Q: The target is a bacterial plasmid stabilization protein, and the design is a 79-residue minibinder.

Target sequence: MVWGVLYHPEVRDDLDQLGAAAANRILDVIEERIINGEPDKSGKPLRASLAGCRRIRTGDTRIVYRVDGKAIQVLIVAVGARRDKEVYDAAERRL

Starting binder: QKYGVSKYSKKSKKEAKYYLKKAEKLAKKVVKKFPKGKKKLKKAYEKVKEEDGSLFAVLLYYRLVKRLGKELEEEAKSQ

Folding the sequences together gives this model.
């Protein structure tokens, strides 16, 4: 199964600020774990203000996303390369 | 808010230009070898223009060109 991916407009800025190397690593994870993976089973479910979202964290890559299983689509809400709190704070502001 | 950071750094613009050049060269080869990929790649390239050549849009385009080229090549081998 192949999942469609939509990006929150501010994720563009997240990736631009990180630069090509970090952006490519994040996009690799999205391709492997979301597009060609099982994003509705992968990642950690989030709670409280981020209920309905899931998070993938591997190496220096952090991705907060929301799954629409009916449409077989994922919305990428926030991405980051350093701290969980920074990516969670960003996701909260965007939702 | 955290909107004080520029959307495009000098580094991001240089990297975007580099990857766009690579993507355009590869896309020409992919379409020449596999014409049925033309429509999907044209649609993806239009997004690069809509995003004013941002690093984000260029990387997505480049990665799509690579992925589509591999998929079409594998399709051809299995027939």
């Amino acid at each position: 199964m192949v999942w469609g991916v939509l990006y929150h407009p501010e994720v563009r800025d997240d990736l631009d600020q990180l630069g090509a190397a970090a952006a490519n690593r994040i996009l690799d994870v999205i391709e492997e774990r979301i597009i060609n993976g099982e994003p509705d089973k992968s990642g950690k479910p989030l709670r409280a203000s981020l209920a309905g979202c899931r998070r993938i964290r591997t190496g220096d890559t952090r991705i907060v996303y929301r799954v629409d299983g009916k449409a077989i689509q994922v919305l990428i809400v926030a991405v980051g390369a350093r701290r969980d709190k920074e990516v969670y704070d960003a996701a909260e502001r965007r939702l | 808010q955290k909107y004080g950071v520029s959307k495009y750094s000098k580094k991001s613009k240089k990297e975007a230009k580099y990857y766009l050049k690579k993507a355009e060269k590869l896309a020409k080869k992919v379409v020449k070898k596999f014409p049925k990929g033309k429509k999907k790649l044209k649609k993806a390239y239009e997004k690069v223009k809509e995003e004013d050549g941002s690093l984000f849009a260029v990387l997505l385009y480049y990665r799509l060109v690579k992925r589509l080229g591999k998929e079409l090549e594998e399709e051809a081998k299995s027939q």

Where do they meet?

A: On a mostly helical patch of the target, where Y7, L15, A20 and L27 offer nonpolar surface among the polar R12, D16, N24, D28 and E31. The binder faces it mainly with helices 1 and 3. All structures and outcomes here are computed predictions, and none is an experimental measurement.

Q: What do the binder mutations E15D and L60V do?

A: E15, in helix 1, hydrogen-bonds to the backbone of target A20, and L60, in helix 3, rests against target Y7 and L27. The variant is a poorer predicted binder, so the start remains the working design. D15 touches A20 without the bond, V60 has no stable contact, and binder F56 loses its backbone bond to target D16. Both shorter side chains may lack reach.

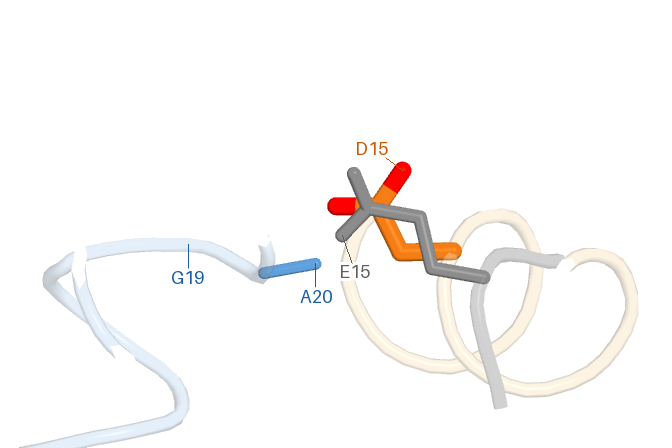
E15D beside target G19 and A20, with the old side chain gray, the new one orange and target residues blue. These views use one predicted model apiece and draw its polar contacts as dashes; the text follows the consensus of the predictions, so the two can differ.

Q: What about Y3H with E51R?

A: Both lie in loops: Y3 has no lasting contact, while E51 forms a salt bridge with target R12. Predicted binding is about the same, and neither is kept. R51 still lies against R12, suggesting that this bridge is dispensable.

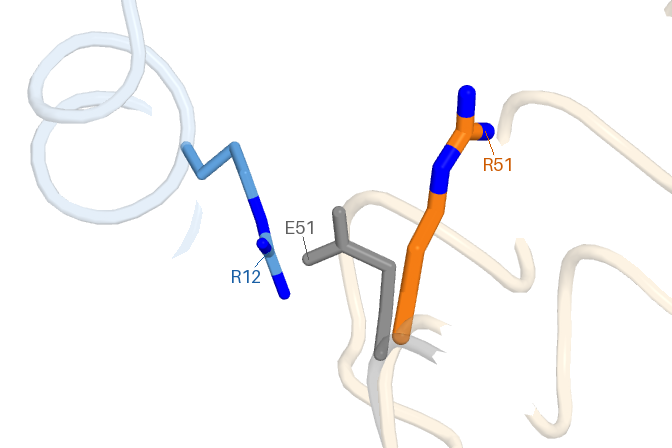
E51R beside target R12.

Q: And V5L with E46K?

A: Neither loop residue V5 nor E46 in helix 2 engages the target. The variant is level by the score and is set aside. The replacements also stay out of the interface, which probably explains it.

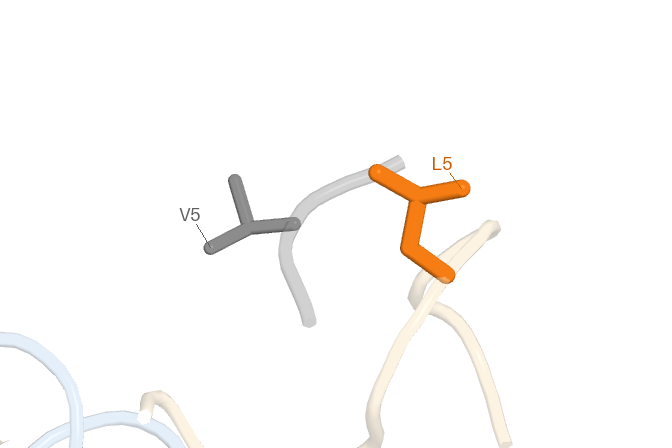
V5L, with the old binder overlaid on the new pose and no target residue near enough to draw.

Q: How do K7F and A16V fare?

A: K7, in a loop, grazes target D13, and A16 in helix 1 makes no stable contact. The pair is predicted to impair binding and is dropped. F7 only brushes target D16 and V16 gains nothing, so the contacts leave the decline unexplained.

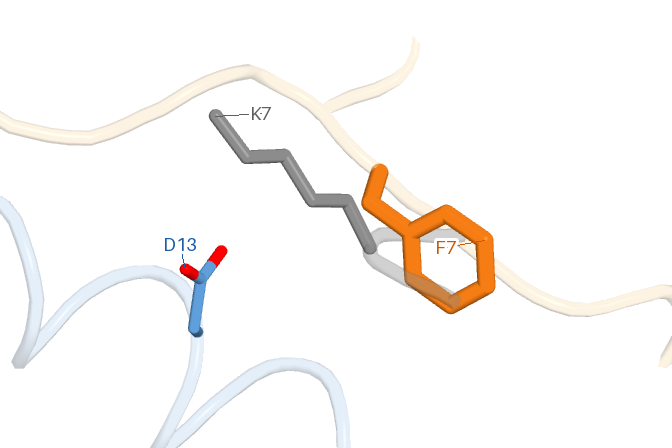
K7F near target D13.

Q: What happens with Y19V and R63K?

A: Y19 in helix 1 leans on target A20. R63 in helix 3 hydrogen-bonds to target N24 and the L27 backbone, and forms salt bridges with D28 and E31. This variant is far inferior by the score and is discarded. It has no reliably predicted pose. Lysine keeps the charge but may not reproduce arginine's spread of hydrogen bonds, though losing the tyrosine could also matter.

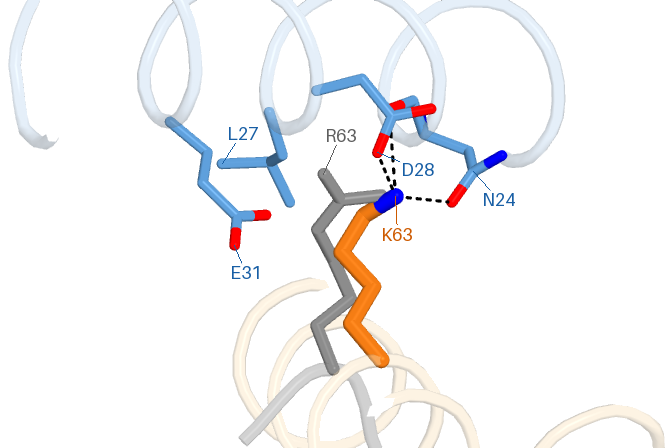
R63K among target N24, L27, D28 and E31.

Q: What about Y8E and L55M?

A: Loop residue Y8 skims target D16, while L55 in helix 3 covers target D16, G19 and A20. The result is a poorer predicted binder and is not kept. E8 still skims D16 and M55 also reaches target L15, but binder F56 loses its backbone bond to D16. An acid near D16 may be repelled, or methionine may fit less neatly.

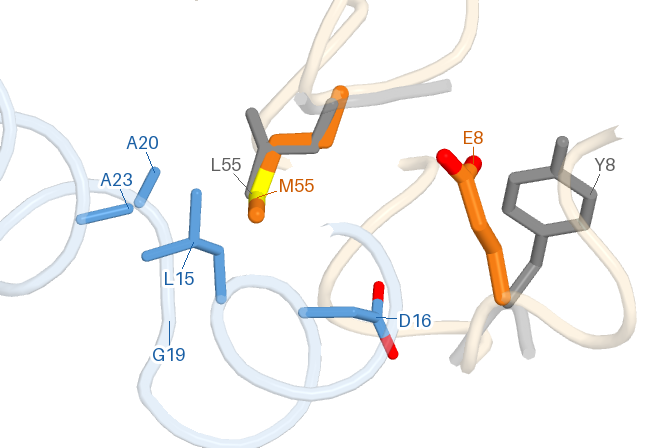
L55M and Y8E with target L15, D16, G19, A20 and A23.

Q: And E15R with R67M?

A: E15 bonds to the target's A20 backbone, and R67 in helix 3 just reaches target E31. These mutations are predicted to impair binding greatly, so the working design stands. R15 touches A20 without bonding, M67 has no stable contact, and binder F56 again loses its backbone bond. The charge reversal may contribute, as may removing a positive charge near E31.

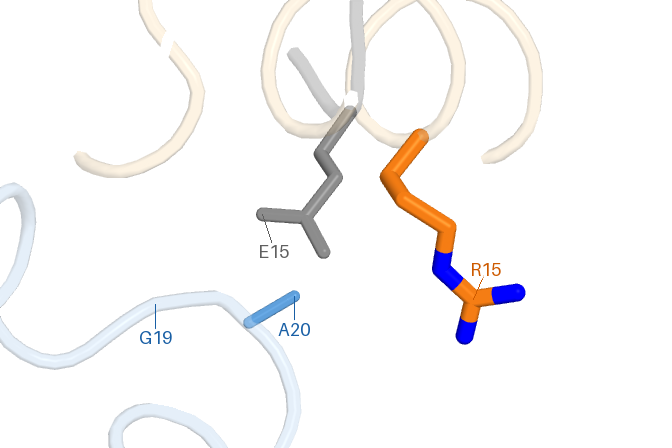
E15R beside target G19 and A20.

Q: What do Y8M and K33R do?

A: Y8 has only glancing contact with target D16, and K33 in helix 1 has no steady partner. The variant is a better predicted binder and becomes the working design. M8 settles against D16 while R33 stays free, although binder L59 slips off target L27 and R63 packs less against target D28. Flexible methionine may suit this edge better than a ring, but its effect is not isolated.

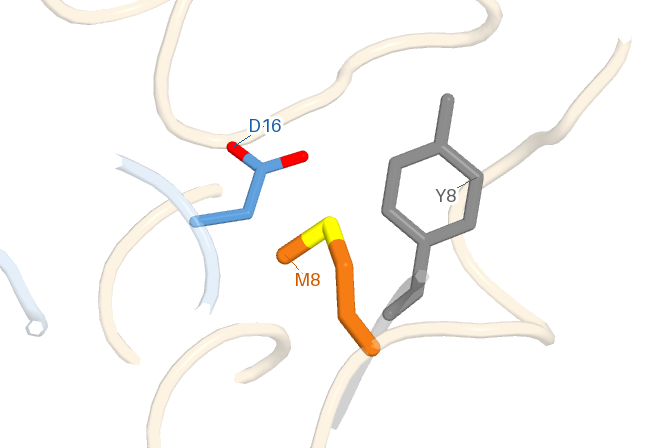
Y8M beside target D16.

Q: How about K36Q and F56L?

A: K36 in helix 2 is outside the interface. F56 in helix 3 sits against target Y7, R12 and L15, and its backbone bonds to D16. The pair is superior by the score, and both are carried forward. L56 keeps the packing without the bond, and binder L59 now meets target N24 and L27. A smaller side chain may let helix 3 seat more closely.

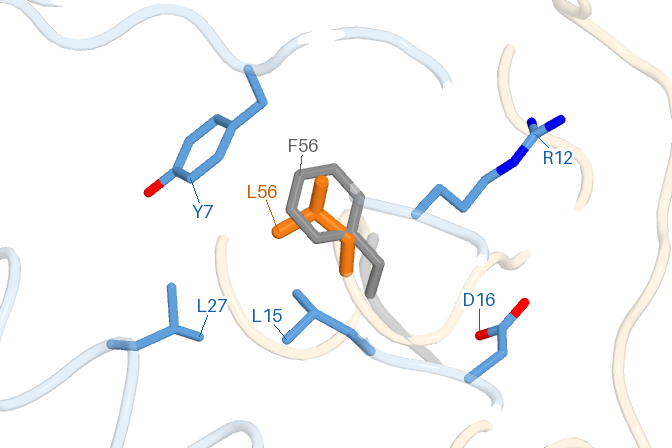
F56L among target Y7, R12, L15, D16 and L27.

Q: What comes of Q1W with R63Q?

A: Q1, at the binder's tip, has no lasting contact, whereas R63 engages target N24, L27, D28 and E31. This is a much poorer predicted binder and is dropped. W1 stays free. Q63 hydrogen-bonds to D28 and the N24 backbone but cannot form salt bridges. The lost charge is a likely cause, even though binder R67 picks up a bridge to E31.

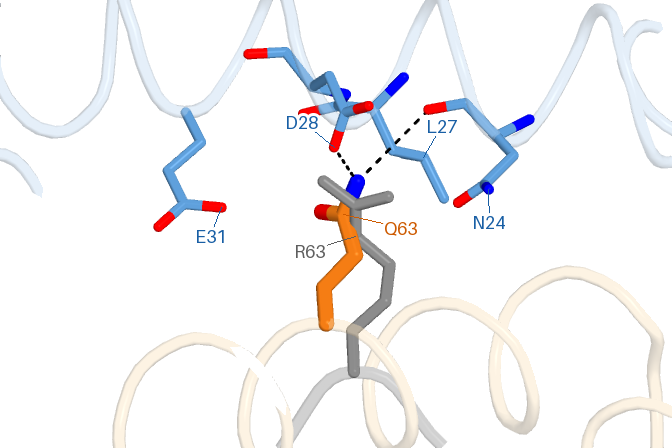
R63Q among target N24, L27, D28 and E31.

Q: And L56W with R63V?

A: L56 nestles against target Y7, R12 and L15, and R63 pairs with target D28 and E31. By the score the variant is far inferior, and it is not kept. W56 retains its neighbours, but V63 offers only packing against target L27 and E31. The binder shifts, and its S12 and E15 lose their bonds to the target backbone. Added bulk and lost salt bridges could both be responsible.

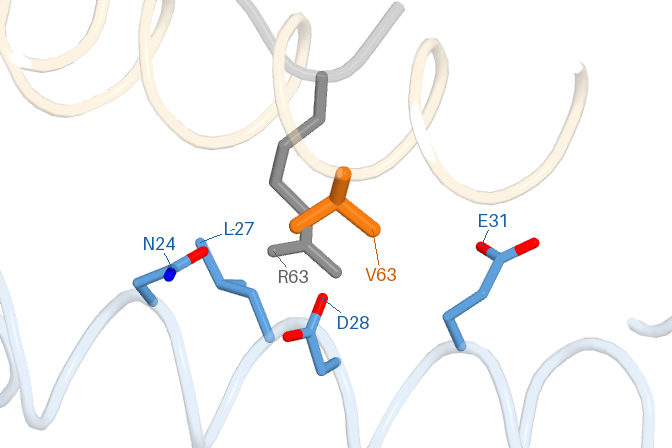
R63V among target N24, L27, D28 and E31.

Q: What about L56I and R63N at the same positions?

A: They replace the same leucine by target Y7 and the same arginine by the target's acids. The combination is predicted to impair binding severely and is discarded. The pose is too uncertain to read contacts from. Short, neutral asparagine probably cannot stand in for arginine, and isoleucine's branching may also fit badly.

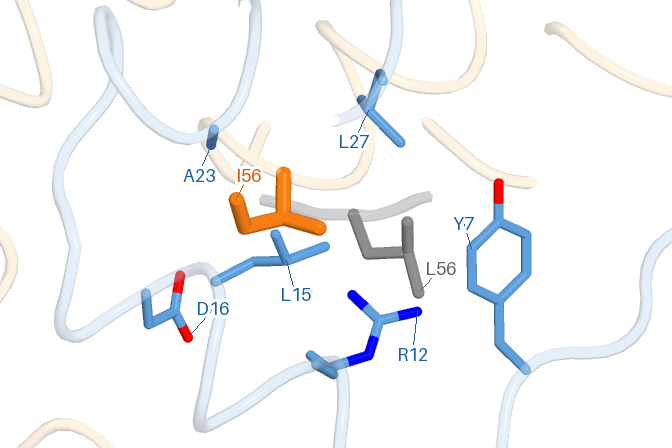
L56I among target Y7, R12, L15, D16, A23 and L27.

Q: How do K2E and S12Y fare?

A: Loop residue K2 brushes target P9 and R12. S12 in helix 1 touches target D16 and bonds to its backbone. The variant is inferior by the score and is left behind. E2 has no stable contact, Y12 touches D16 without bonding, and binder M8 loses its contact there. Tyrosine may be too large for this spot.

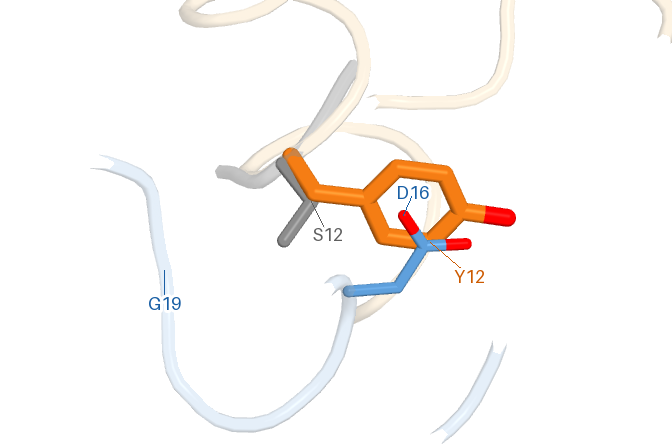
S12Y beside target D16 and G19.

Q: What happens with E15T and R63Y?

A: E15 holds the target's A20 backbone, and R63 spans target N24, L27, D28 and E31. The result is a far poorer predicted binder, so neither is kept. No dependable pose emerges. Plausibly threonine is too short, and tyrosine lacks the charge to pair with the acids.

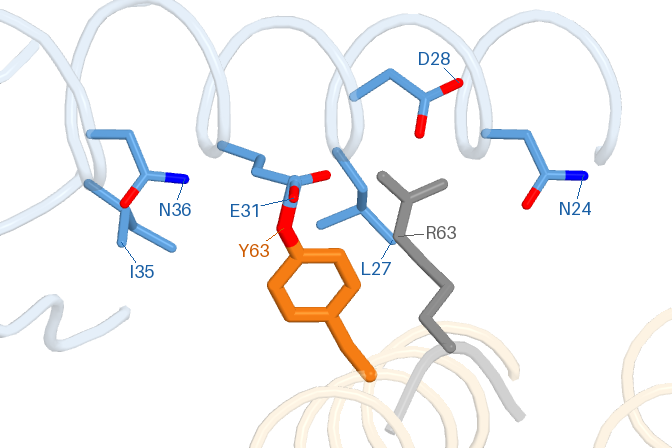
R63Y with target N24, L27, D28, E31, I35 and N36.

Q: And S9Q with E51D?

A: In the working design these loop residues make only faint contact, S9 with target D16 and E51 with target R12. Predicted binding is essentially unchanged, and the working design stays. D51 forms a salt bridge with R12, while Q9 has no steady partner and binder M8 and L55 stop packing against D16. Gains and losses may cancel.

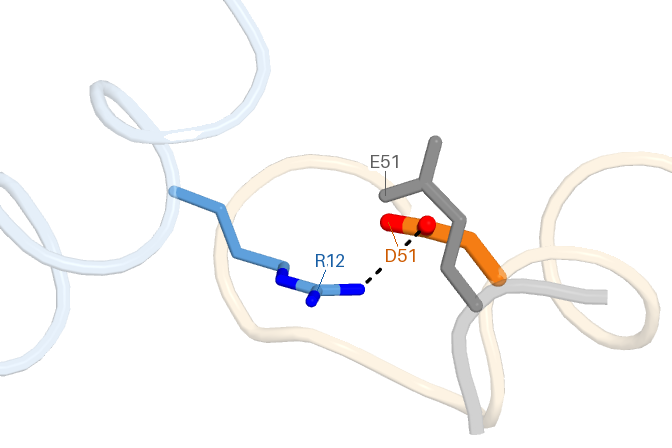
E51D beside target R12.

Q: What about Q1E and L20E?

A: Neither the terminal Q1 nor L20 in helix 1 holds the target. The variant is about equal by the score and is not adopted. Both glutamates remain outside the interface, the likely reason so little changes.

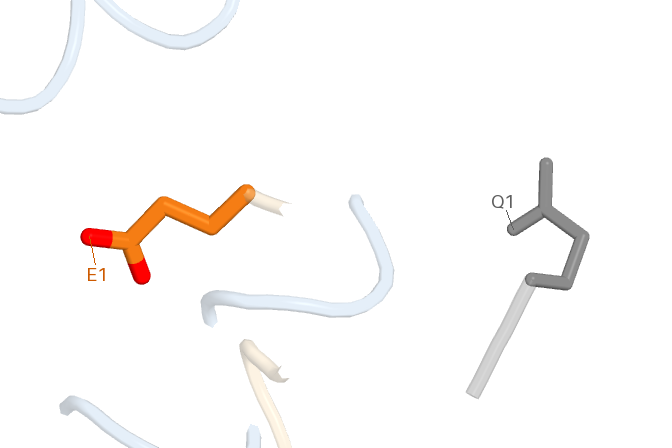
Q1E, with the old binder overlaid on the new pose and no target residue within drawing range.

Q: What do G37A and A57P do?

A: G37 in helix 2 and A57 early in helix 3 both lack stable target contacts. The pair is predicted to improve binding and joins the working design. P57 presses against target R12 and binder D52 gains a salt bridge to it, although binder M8, S12 and L55 each lose a contact with target D16. Proline is often tolerated in a helix's first turn and may steady this one. A37 remains outside the interface but could stabilize helix 2, so the credit cannot be assigned.

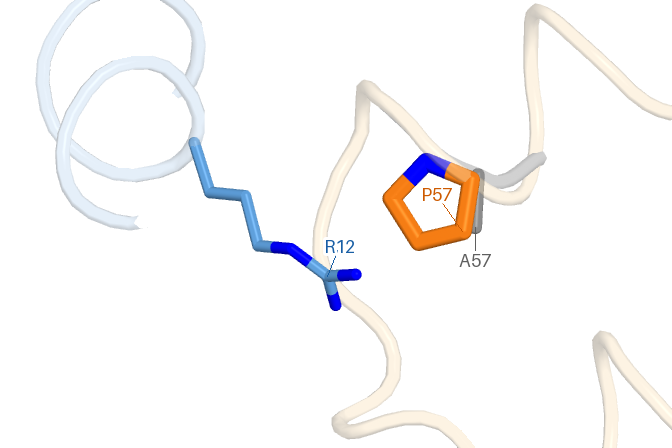
A57P beside target R12.

Q: How about E15Q with L56F?

A: E15 bonds to the target's A20 backbone, and L56 lies against target Y7, R12 and L15. This variant is a much poorer predicted binder and is dropped. Both replacements keep those contacts, and F56 regains its backbone bond to target D16. However, binder D52 loses its bridge to R12 and L55 its backbone bond to D16. The ring may displace the start of helix 3, or the charge at position 15 may matter.

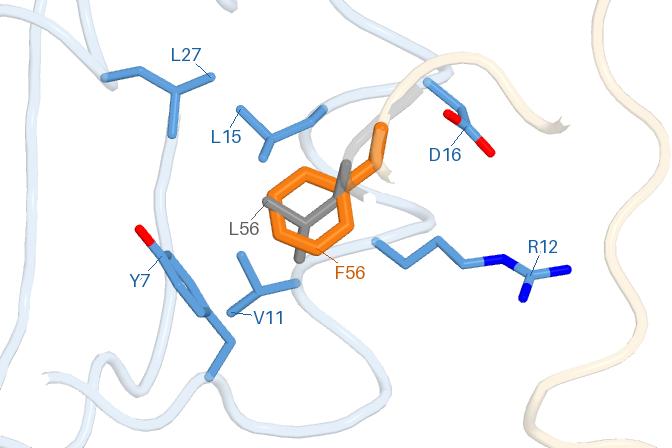
L56F among target Y7, V11, R12, L15, D16 and L27.

Q: And L55I with L56P?

A: L55 covers target G19 and A20 and bonds through its backbone to D16, while L56 meets target Y7, R12 and L15. The mutations are predicted to impair binding sharply and are not kept. I55 retains its contacts, but P56 loses Y7, the binder moves, and its D52 and Y19 lose their bonds to target R12 and N24. Proline may fill this space too poorly, though isoleucine could share the blame.

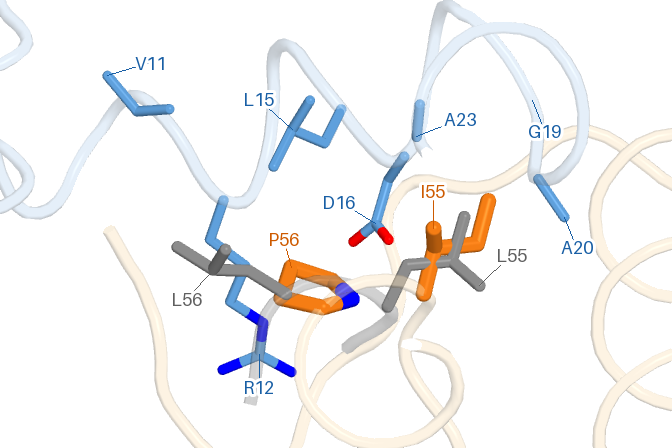
L55I and L56P with target V11, R12, L15, D16, G19, A20 and A23.

Q: Which design is best overall?

A: The one carrying Y8M, K33R, K36Q, G37A, F56L and A57P. It is a far better predicted binder than the start, with a confidently modelled interface.

Its sequence: QKYGVSKMSKKSKKEAKYYLKKAEKLAKKVVKRFPQAKKKLKKAYEKVKEEDGSLLPVLLYYRLVKRLGKELEEEAKSQ

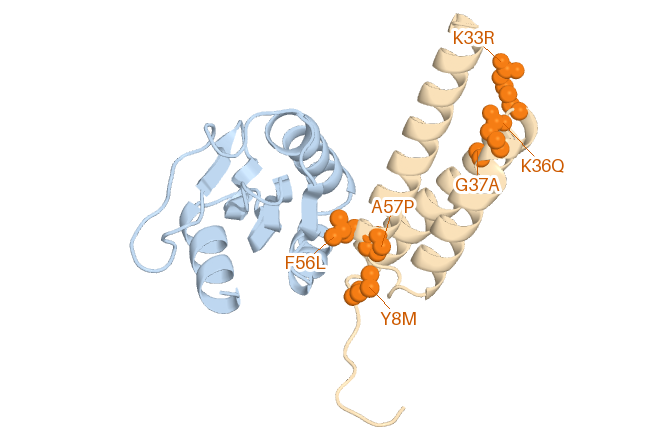
The whole final complex, with the target pale blue, the binder pale orange and side chains that differ from the start as orange spheres.

Q: What does this target want from a binder?

A: The predictions favor a helix with leucines at 55, 56, 59 and 60 covering target Y7, L15, A20 and L27. They also favor arginine at 63, reaching target N24, D28 and E31, with binder R67 also pairing with E31. Every variant replacing R63 is far inferior by the score, though each carries a second mutation.

Near target R12, they favor proline at 57 and acidic loop residues, although the salt bridge from position 51 appears optional. In helix 1, they favor a small serine at 12 against target D16, glutamate at 15 for the target's A20 backbone, and tyrosine at 19 by target A20 and N24.

With the caution that all mutations come in pairs, the predictions argue against replacing R63 or E15, enlarging S12, exchanging L55, shortening L60, or putting an aromatic ring, isoleucine or proline at 56.